The target is a phage tail assembly protein from Fretibacterium: MQIKLSHPVVSDGTELRVLNLRRPKVRDVLLAAKIGGTDEEKEIRVLANLCEVAPDVVEELDMADYKKLQDGYRSFFEEDGRA

The starting binder is a nanobody, numbered sequentially along its chain: QVQLQESGGGLVAAGGSLRLSCAASGNTSSIFRTGWYRQAPGKERELVASILIDGTTDYADSVKGRFTISRDNAKNTVYLAMASLKPEDTAVYYCAAALAYDLFSVFSDGGRAGYWGQGTQVTVSS

In silico complex, binder last:
């Protein structure tokens, strides 16, 4: 799933205008649940892993673009009317 | 939608044992985390134990070694086996479930799970 950023971010000297969010697996959520940190840090870890970026890239997003990641994640559960 | 129903509460003497059950119905395949919480009169609700979809468990320090959470997937039921009960364990015990689509609920220890049972009273007499 392609997530277009309204406010691009820089990662390792490269400007990112798009993030590609892959479908979540049980393992993606389990790994974050088992690592310490705040609830917010765990969510960021899941979303960063699904986009294949470092967590600090997600931390630097505009809040409106972060909401697009949250909505994208939830949308994977709506394909068969389960959301 | 998920519905949860607790059972197994009651009055027990100190040092005794009880087993609580949390039967789940509805879209139970989406449950990522099930937790037991308790609330004593005049106190905040606290996490007692939780179990993840892969069977990983976690416990509050106050119940480690005395309480065991387990799951029977065939019955869609989560259990809390309580041993060596103390008067301080007296509370209403609640079962709660977080579904995988809601990461906020999945990761919250503070009782932000999306679905809750009505509670079952546990009273431990001295």
């Amino acid at each position: 799933m392609q997530i277009k950023l309204s406010h691009p971010v820089v990662s390792d000297g490269t400007e990112l205008r798009v993030l590609n969010l892959r479908r979540p697996k049980v393992r993606d959520v389990l790994l974050a649940a088992k690592i310490g940190g705040t609830d917010e840090e765990k969510e960021i870890r899941v979303l960063a892993n699904l986009c294949e970026v470092a967590p600090d890239v997600v931390e630097e997003l505009d809040m409106a673009d972060y909401k697009k990641l949250q909505d994208g994640y939830r949308s994977f559960f709506e394909e068969d009317g389960r959301a | 939608q998920v519905q949860l129903q607790e059972s197994g509460g009651g009055l027990v003497a100190a040092g005794g044992s009880l087993r609580l059950s949390c039967a789940a119905s509805g879209n139970t395949s989406s449950i990522f985390r099930t937790g037991w919480y308790r609330q004593a009169p005049g106190k905040e609700r606290e996490l007692v134990a939780s179990i993840l979809i892969d069977g990983t468990t976690d416990y509050a320090d106050s119940v480690k070694g005395r309480f065991t959470i387990s799951r029977d997937n065939a019955k869609n039921t989560v259990y809390l086996a309580m041993a060596s009960l103390k008067p301080e364990d007296t509370a209403v015990y609640y079962c709660a479930a977080a579904l995988a689509y809601d990461l906020f609920s999945v990761f919250s220890d503070g009782g932000r799970a999306g679905y809750w049972g009505q509670g079952t009273q546990v009273t431990v007499s001295s």

All structures and effects on binding described here come from computational prediction, not laboratory measurement.

The first candidate carries A100L and A113R in the binder's CDR3. A100 rests against target F77 and makes a backbone hydrogen bond to target Y73, while A113 has no stable contact. This binder should bind far less avidly than the starting sequence, which remains the working design. It has no reliable pose. Leucine's branched side chain may fit poorly beside F77, although the arginine could also be responsible.

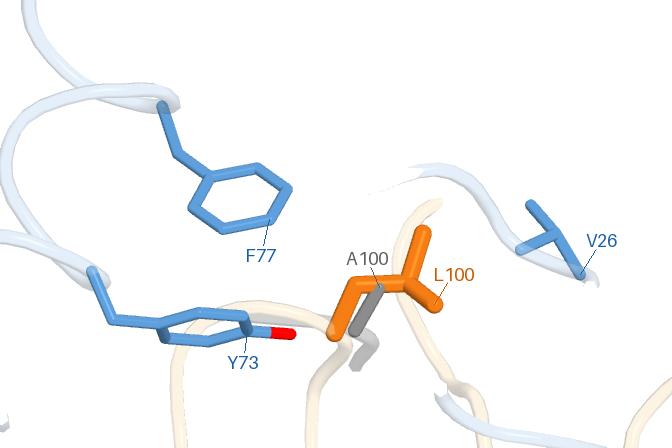
A100L is shown with target V26, Y73 and F77, with the old side chain gray, the new one orange and target residues blue. In every panel, a dashed line is a polar contact in that particular model; the discussion ignores those that don't recur across predictions.

The next candidate combines F107Y and D109S. Binder F107 lies against target V29, A32, A33, D39, K42, E43 and V46, while D109 only grazes D39. The computed outcome is positive for binding, and both mutations enter the working design. Y107 keeps all that packing except D39 and hydrogen-bonds to the V29 backbone, S109 bonds to D39 through backbone and side chain, and binder L103 trades target V29 for L47. The new hydrogen bonds and the removal of a negative charge near D39 may both help.

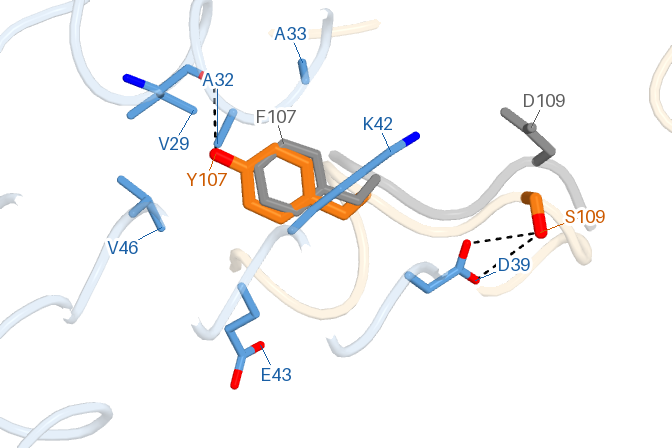
F107Y and D109S are shown with target V29, A32, A33, D39, K42, E43 and V46.

T56S and Y101K are evaluated next. Binder T56, in CDR2, packs against and hydrogen-bonds to target K34, and Y101 contacts target F77. The result is predicted to be a much looser binder than the working design. S56 keeps only the hydrogen bond, and K101 still reaches F77. The pose shifts: binder L52 gains target A33, but I53 loses target L30 and Y107 loses target V29. The threonine methyl, the aromatic ring or both probably help seat the binder.

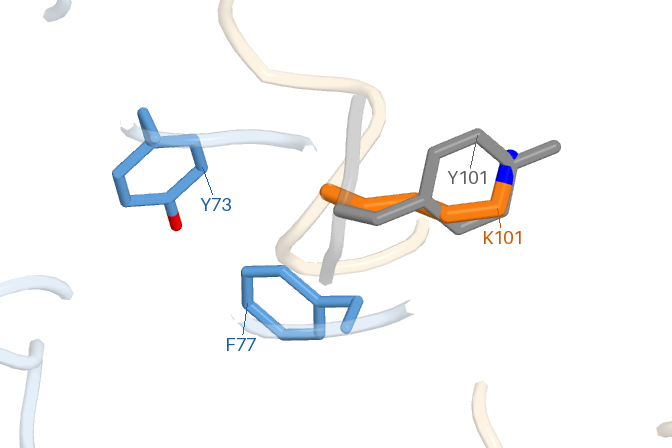
Y101K is shown beside target Y73 and F77.

I53Y and L103A alter two aliphatic contacts: binder I53 with target L30, and binder L103 with target E43, V46, L47 and Y73. The predicted verdict is strongly detrimental. No dependable pose emerges. Alanine may leave a hydrophobic space unfilled, and tyrosine may fit poorly against L30.

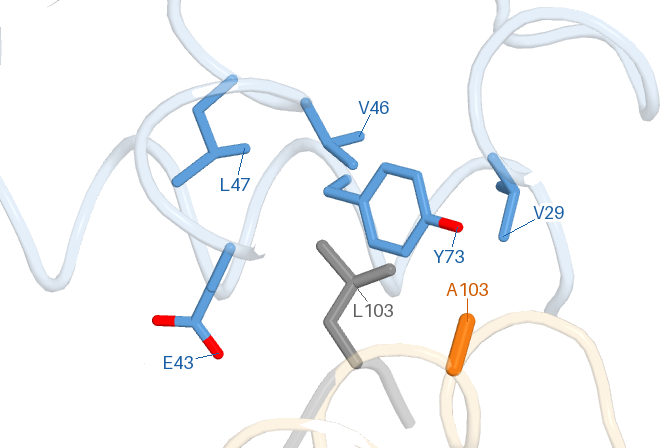
L103A is shown among target V29, E43, V46, L47 and Y73.

Another candidate pairs R33K, at a CDR1 position without lasting target contact, with Y101W, where the tyrosine leans on target F77. The modelled interaction benefits, and both mutations are carried forward. Binder K33 also makes no steady contact, whereas W101 packs against target R74 as well as F77. The larger ring plausibly covers more of this helix, though its effect is not separated from that of R33K.

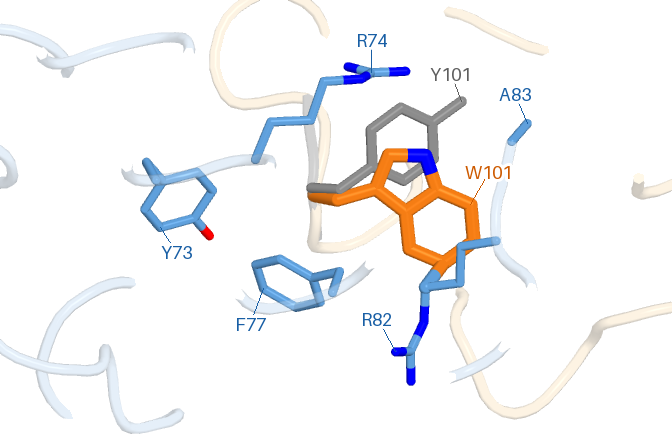
Y101W is shown with target Y73, R74, F77, R82 and A83.

L103E and S108K replace the binder leucine that meets target E43, V46, L47 and Y73 and a serine that brushes target D39. This binder is expected to bind much less avidly than the working design. Its placement is uncertain. A carboxylate would probably be costly to bury among hydrophobic residues and beside E43, and the lysine may contribute too.

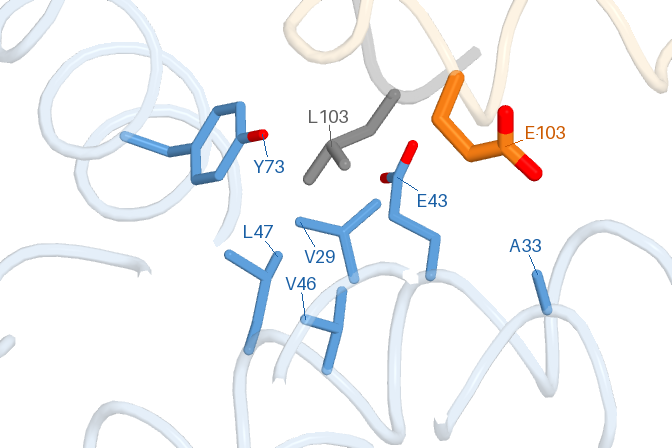
L103E, overlaid on the earlier design's pose, is shown with target V29, A33, E43, V46, L47 and Y73.

L52F and A100G come next. Binder L52 contacts target L30, and A100 sits against target F77 with its backbone bonded to Y73. Computed against the working design, the outcome is strongly negative for binding. The new contacts cannot be assigned with confidence. Phenylalanine may crowd L30, while glycine removes a packing methyl group and may make CDR3 too flexible.

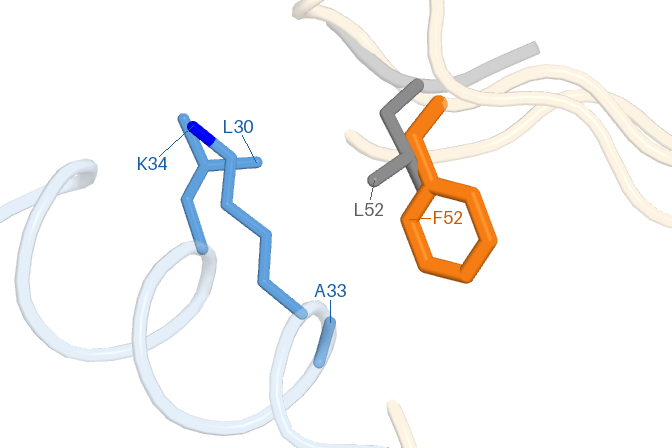
L52F is shown near target L30, A33 and K34.

The pair under evaluation is now D102E and Y107W. Binder D102, initially salt-bridged to target R74, only skims it in the working design, while Y107 lies between the target's V29–A33 and K42–V46 stretches. The candidate is predicted to be a far looser binder. It adopts no convincing pose. Tryptophan may be too wide for the site and lacks the tyrosine hydroxyl, though the longer acid at 102 cannot be excluded as a cause.

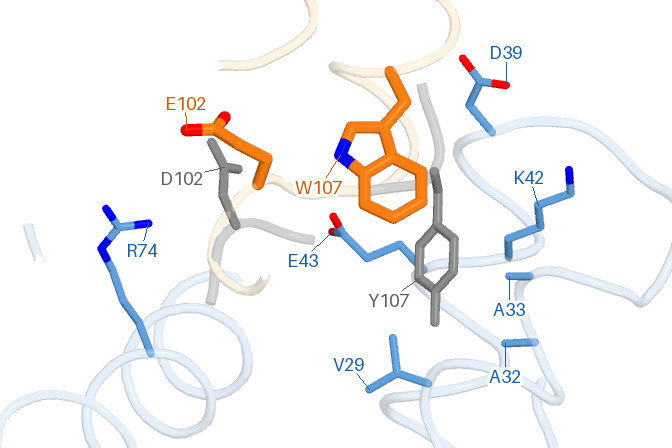
Y107W and D102E, overlaid on the earlier design's pose, are shown with target V29, A32, A33, D39, K42, E43 and R74.

L52D and Y107N change the binder leucine on target L30 and the tyrosine bonded to the target's V29 backbone. The prediction finds this variant highly detrimental. No pose is trustworthy, but both mutations put small polar groups where larger side chains packed, which probably sacrifices hydrophobic contact.

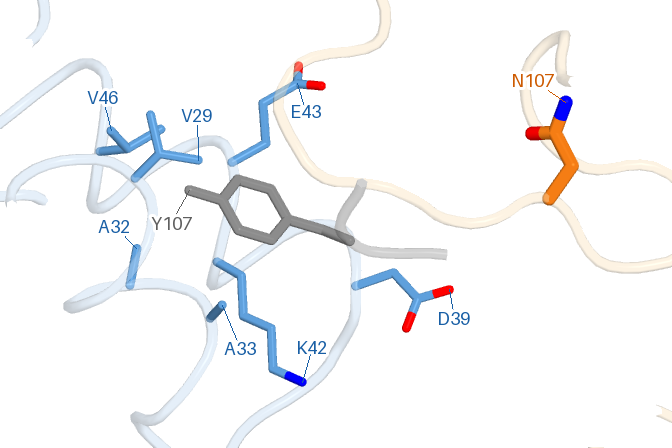
Y107N, overlaid on the earlier design's pose, is shown with target V29, A32, A33, D39, K42, E43 and V46.

S30R and A100V involve a CDR1 serine with no persistent contact and the binder alanine beside target Y73 and F77. The predicted interaction suffers badly. The binder's position is unresolved. Valine branches close to the backbone and might disturb the hydrogen bond to Y73, while the arginine's share is unknown.

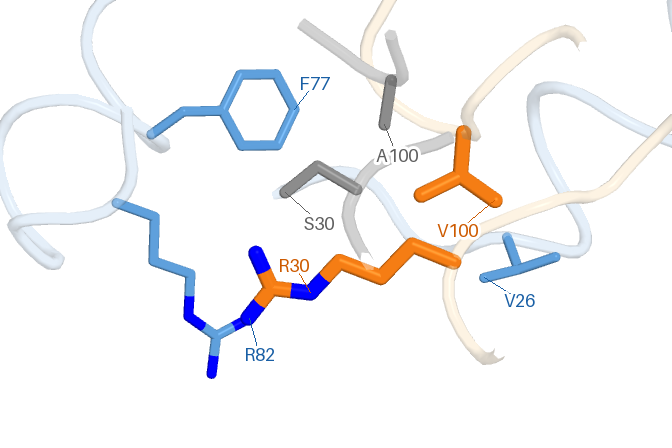
A100V and S30R are shown with target V26, F77 and R82.

The following candidate carries D54N and L103T. Binder D54 contacts target L30 and forms a salt bridge with K34, while L103 sits among target E43, V46, L47 and Y73. It should bind far less avidly than the working design. No reliable complex is obtained. Asparagine cannot form the salt bridge, and threonine is shorter and more polar than leucine, so either could explain the loss.

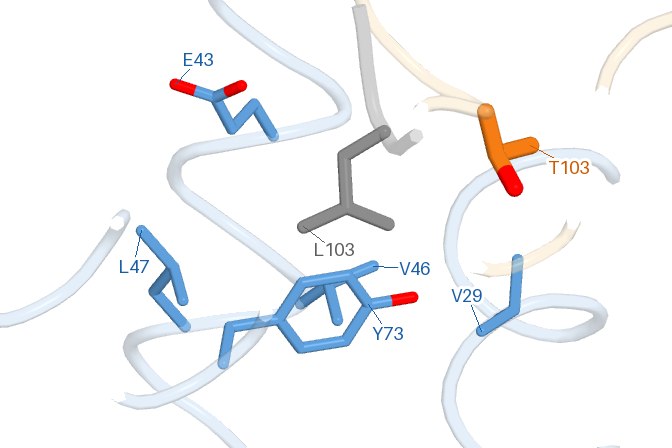
L103T is shown among target V29, E43, V46, L47 and Y73.

Y107F and Y115F each remove a hydroxyl from the binder. Y107 hydrogen-bonds to the backbone of target V29, whereas Y115 has no regular target contact. The computed outcome is negative for binding, so the working design stands. F107 retains the packing and adds target D39, and binder L103 regains V29, but the hydrogen bond disappears. Since F115 also makes no steady contact, that missing bond is the likelier cause.

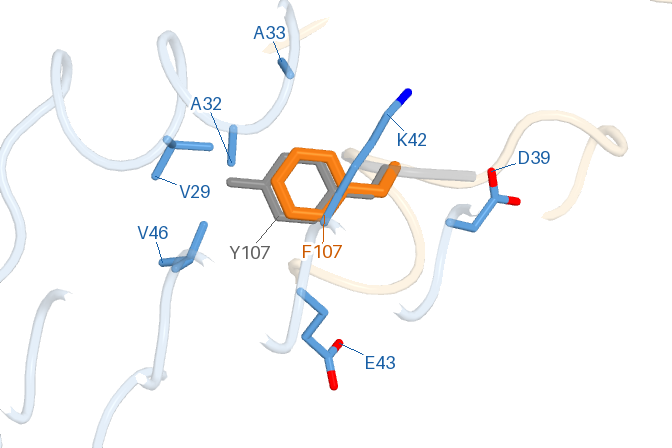
Y107F is shown with target V29, A32, A33, D39, K42, E43 and V46.

S30H, A100M and F104R are evaluated together. Binder S30 has no stable partner, A100 meets target Y73 and F77, and F104 lightly touches target E43. The result is predicted to be a tighter binder and becomes the working design. H30 now packs against target D80, M100 preserves both of alanine's contacts, and R104 remains marginal at E43. The added loop contact may help, and flexible, unbranched methionine may fit where leucine and valine would not, but no single mutation can be credited.

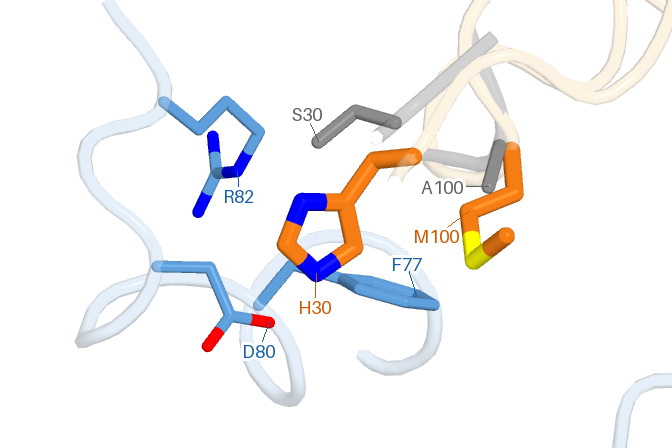
A100M and S30H are shown with target F77, D80 and R82.

D102E and L103T change adjacent binder residues, the first grazing target R74 and the second packed against target E43, V46, L47 and Y73. The computed verdict is severely detrimental. The pose is again uncertain. Neither mutation is tested alone, but the poor showing of every candidate lacking L103 suggests that its site needs a sizeable hydrophobic side chain.

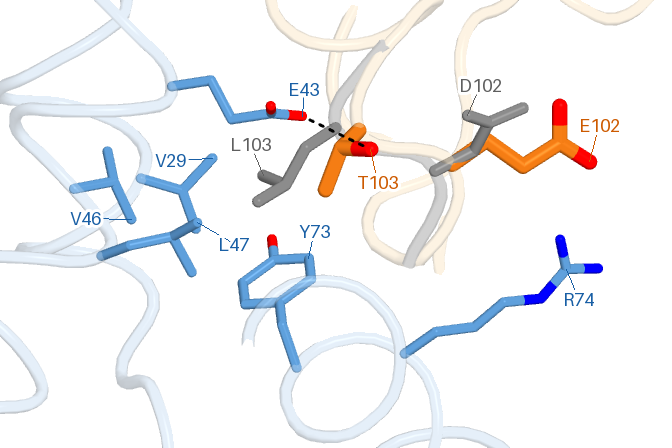
L103T and D102E are shown with target V29, E43, V46, L47, Y73 and R74.

Y107S and S109Y swap two binder side chains: the ring spanning target V29 and V46, and the serine bonded to target D39. The interaction is predicted to suffer greatly. Neither new residue holds a steady contact. Serine is probably too small to replace the ring, and tyrosine may be too large for the close approach to D39.

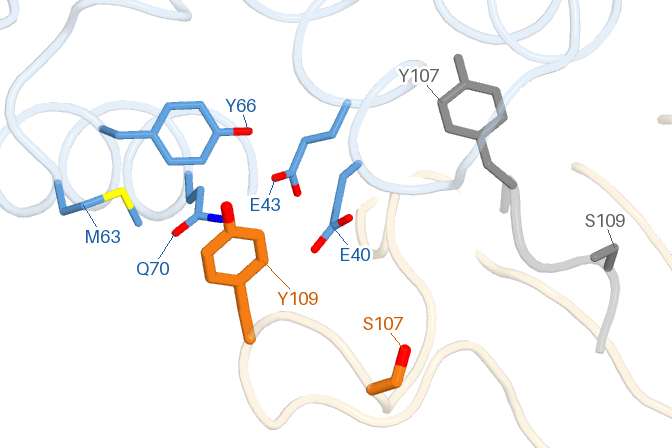
Y107S and S109Y are shown with target E40, E43, M63, Y66 and Q70, with the old binder overlaid on the new pose.

F32Y, I53R and Y107P span all three CDRs. Binder F32 contacts target V29 and L30, I53 contacts L30, and Y107 packs broadly while bonding to the V29 backbone. This binder is expected to bind much less avidly than the working design. Y32 keeps V29 and hydrogen-bonds to target K42, and R53 contacts target V26 and L30, but P107 merely brushes D39. Binder M100 and L103 gain contacts, yet L52 loses target L30, T56 its bond to K34, and L103 its packing on L47. The gains apparently cannot offset these losses and the missing ring.

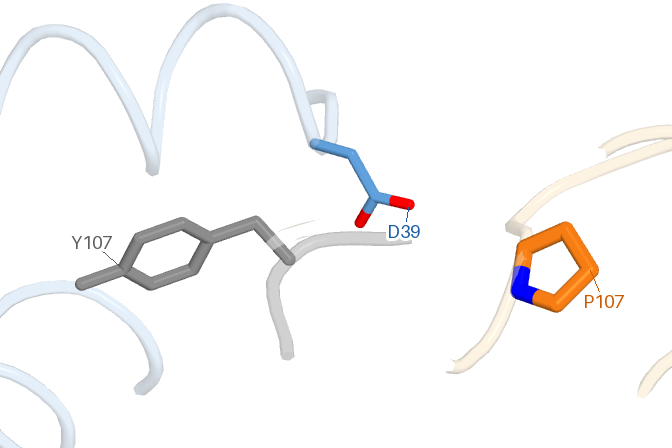
Y107P is shown near target D39, with the old binder overlaid on the new pose.

The best design carries S30H, R33K, A100M, Y101W, F104R, F107Y and D109S, has a confidently modelled interface, and is predicted to bind far better than the start: QVQLQESGGGLVAAGGSLRLSCAASGNTSHIFKTGWYRQAPGKERELVASILIDGTTDYADSVKGRFTISRDNAKNTVYLAMASLKPEDTAVYYCAAALMWDLRSVYSSGGRAGYWGQGTQVTVSS

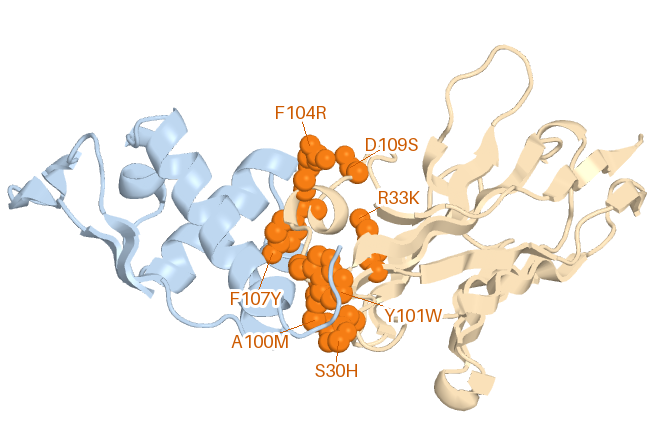
The final complex is shown with the target pale blue, the binder pale orange and side chains that differ from the start as orange spheres.

Against this target, the predictions favor a CDR3 built around L103 and Y107. Leucine fills the site formed by target E43, V46, L47 and Y73, and tyrosine combines broad packing with a hydrogen bond to the target's V29 backbone. Nearby, they favor a small hydrogen-bonding residue at binder position 109 for target D39, an unbranched side chain at 100 on target F77 with its backbone bonded to Y73, and a large aromatic at 101, which in the final design meets target F77 and R82.

In the other loops, the favored binder surrounds target L30 with hydrophobic F32, L52 and I53, holds target K34 with acidic D54 and polar T56, and reaches target D80 with H30. The predictions disfavor candidates with small or polar residues at binder position 103, any tested replacement for Y107, glycine or branched residues at 100, lysine at 101, or changes to the CDR2 contacts. Because mutations always come in groups, each of these preferences remains an inference.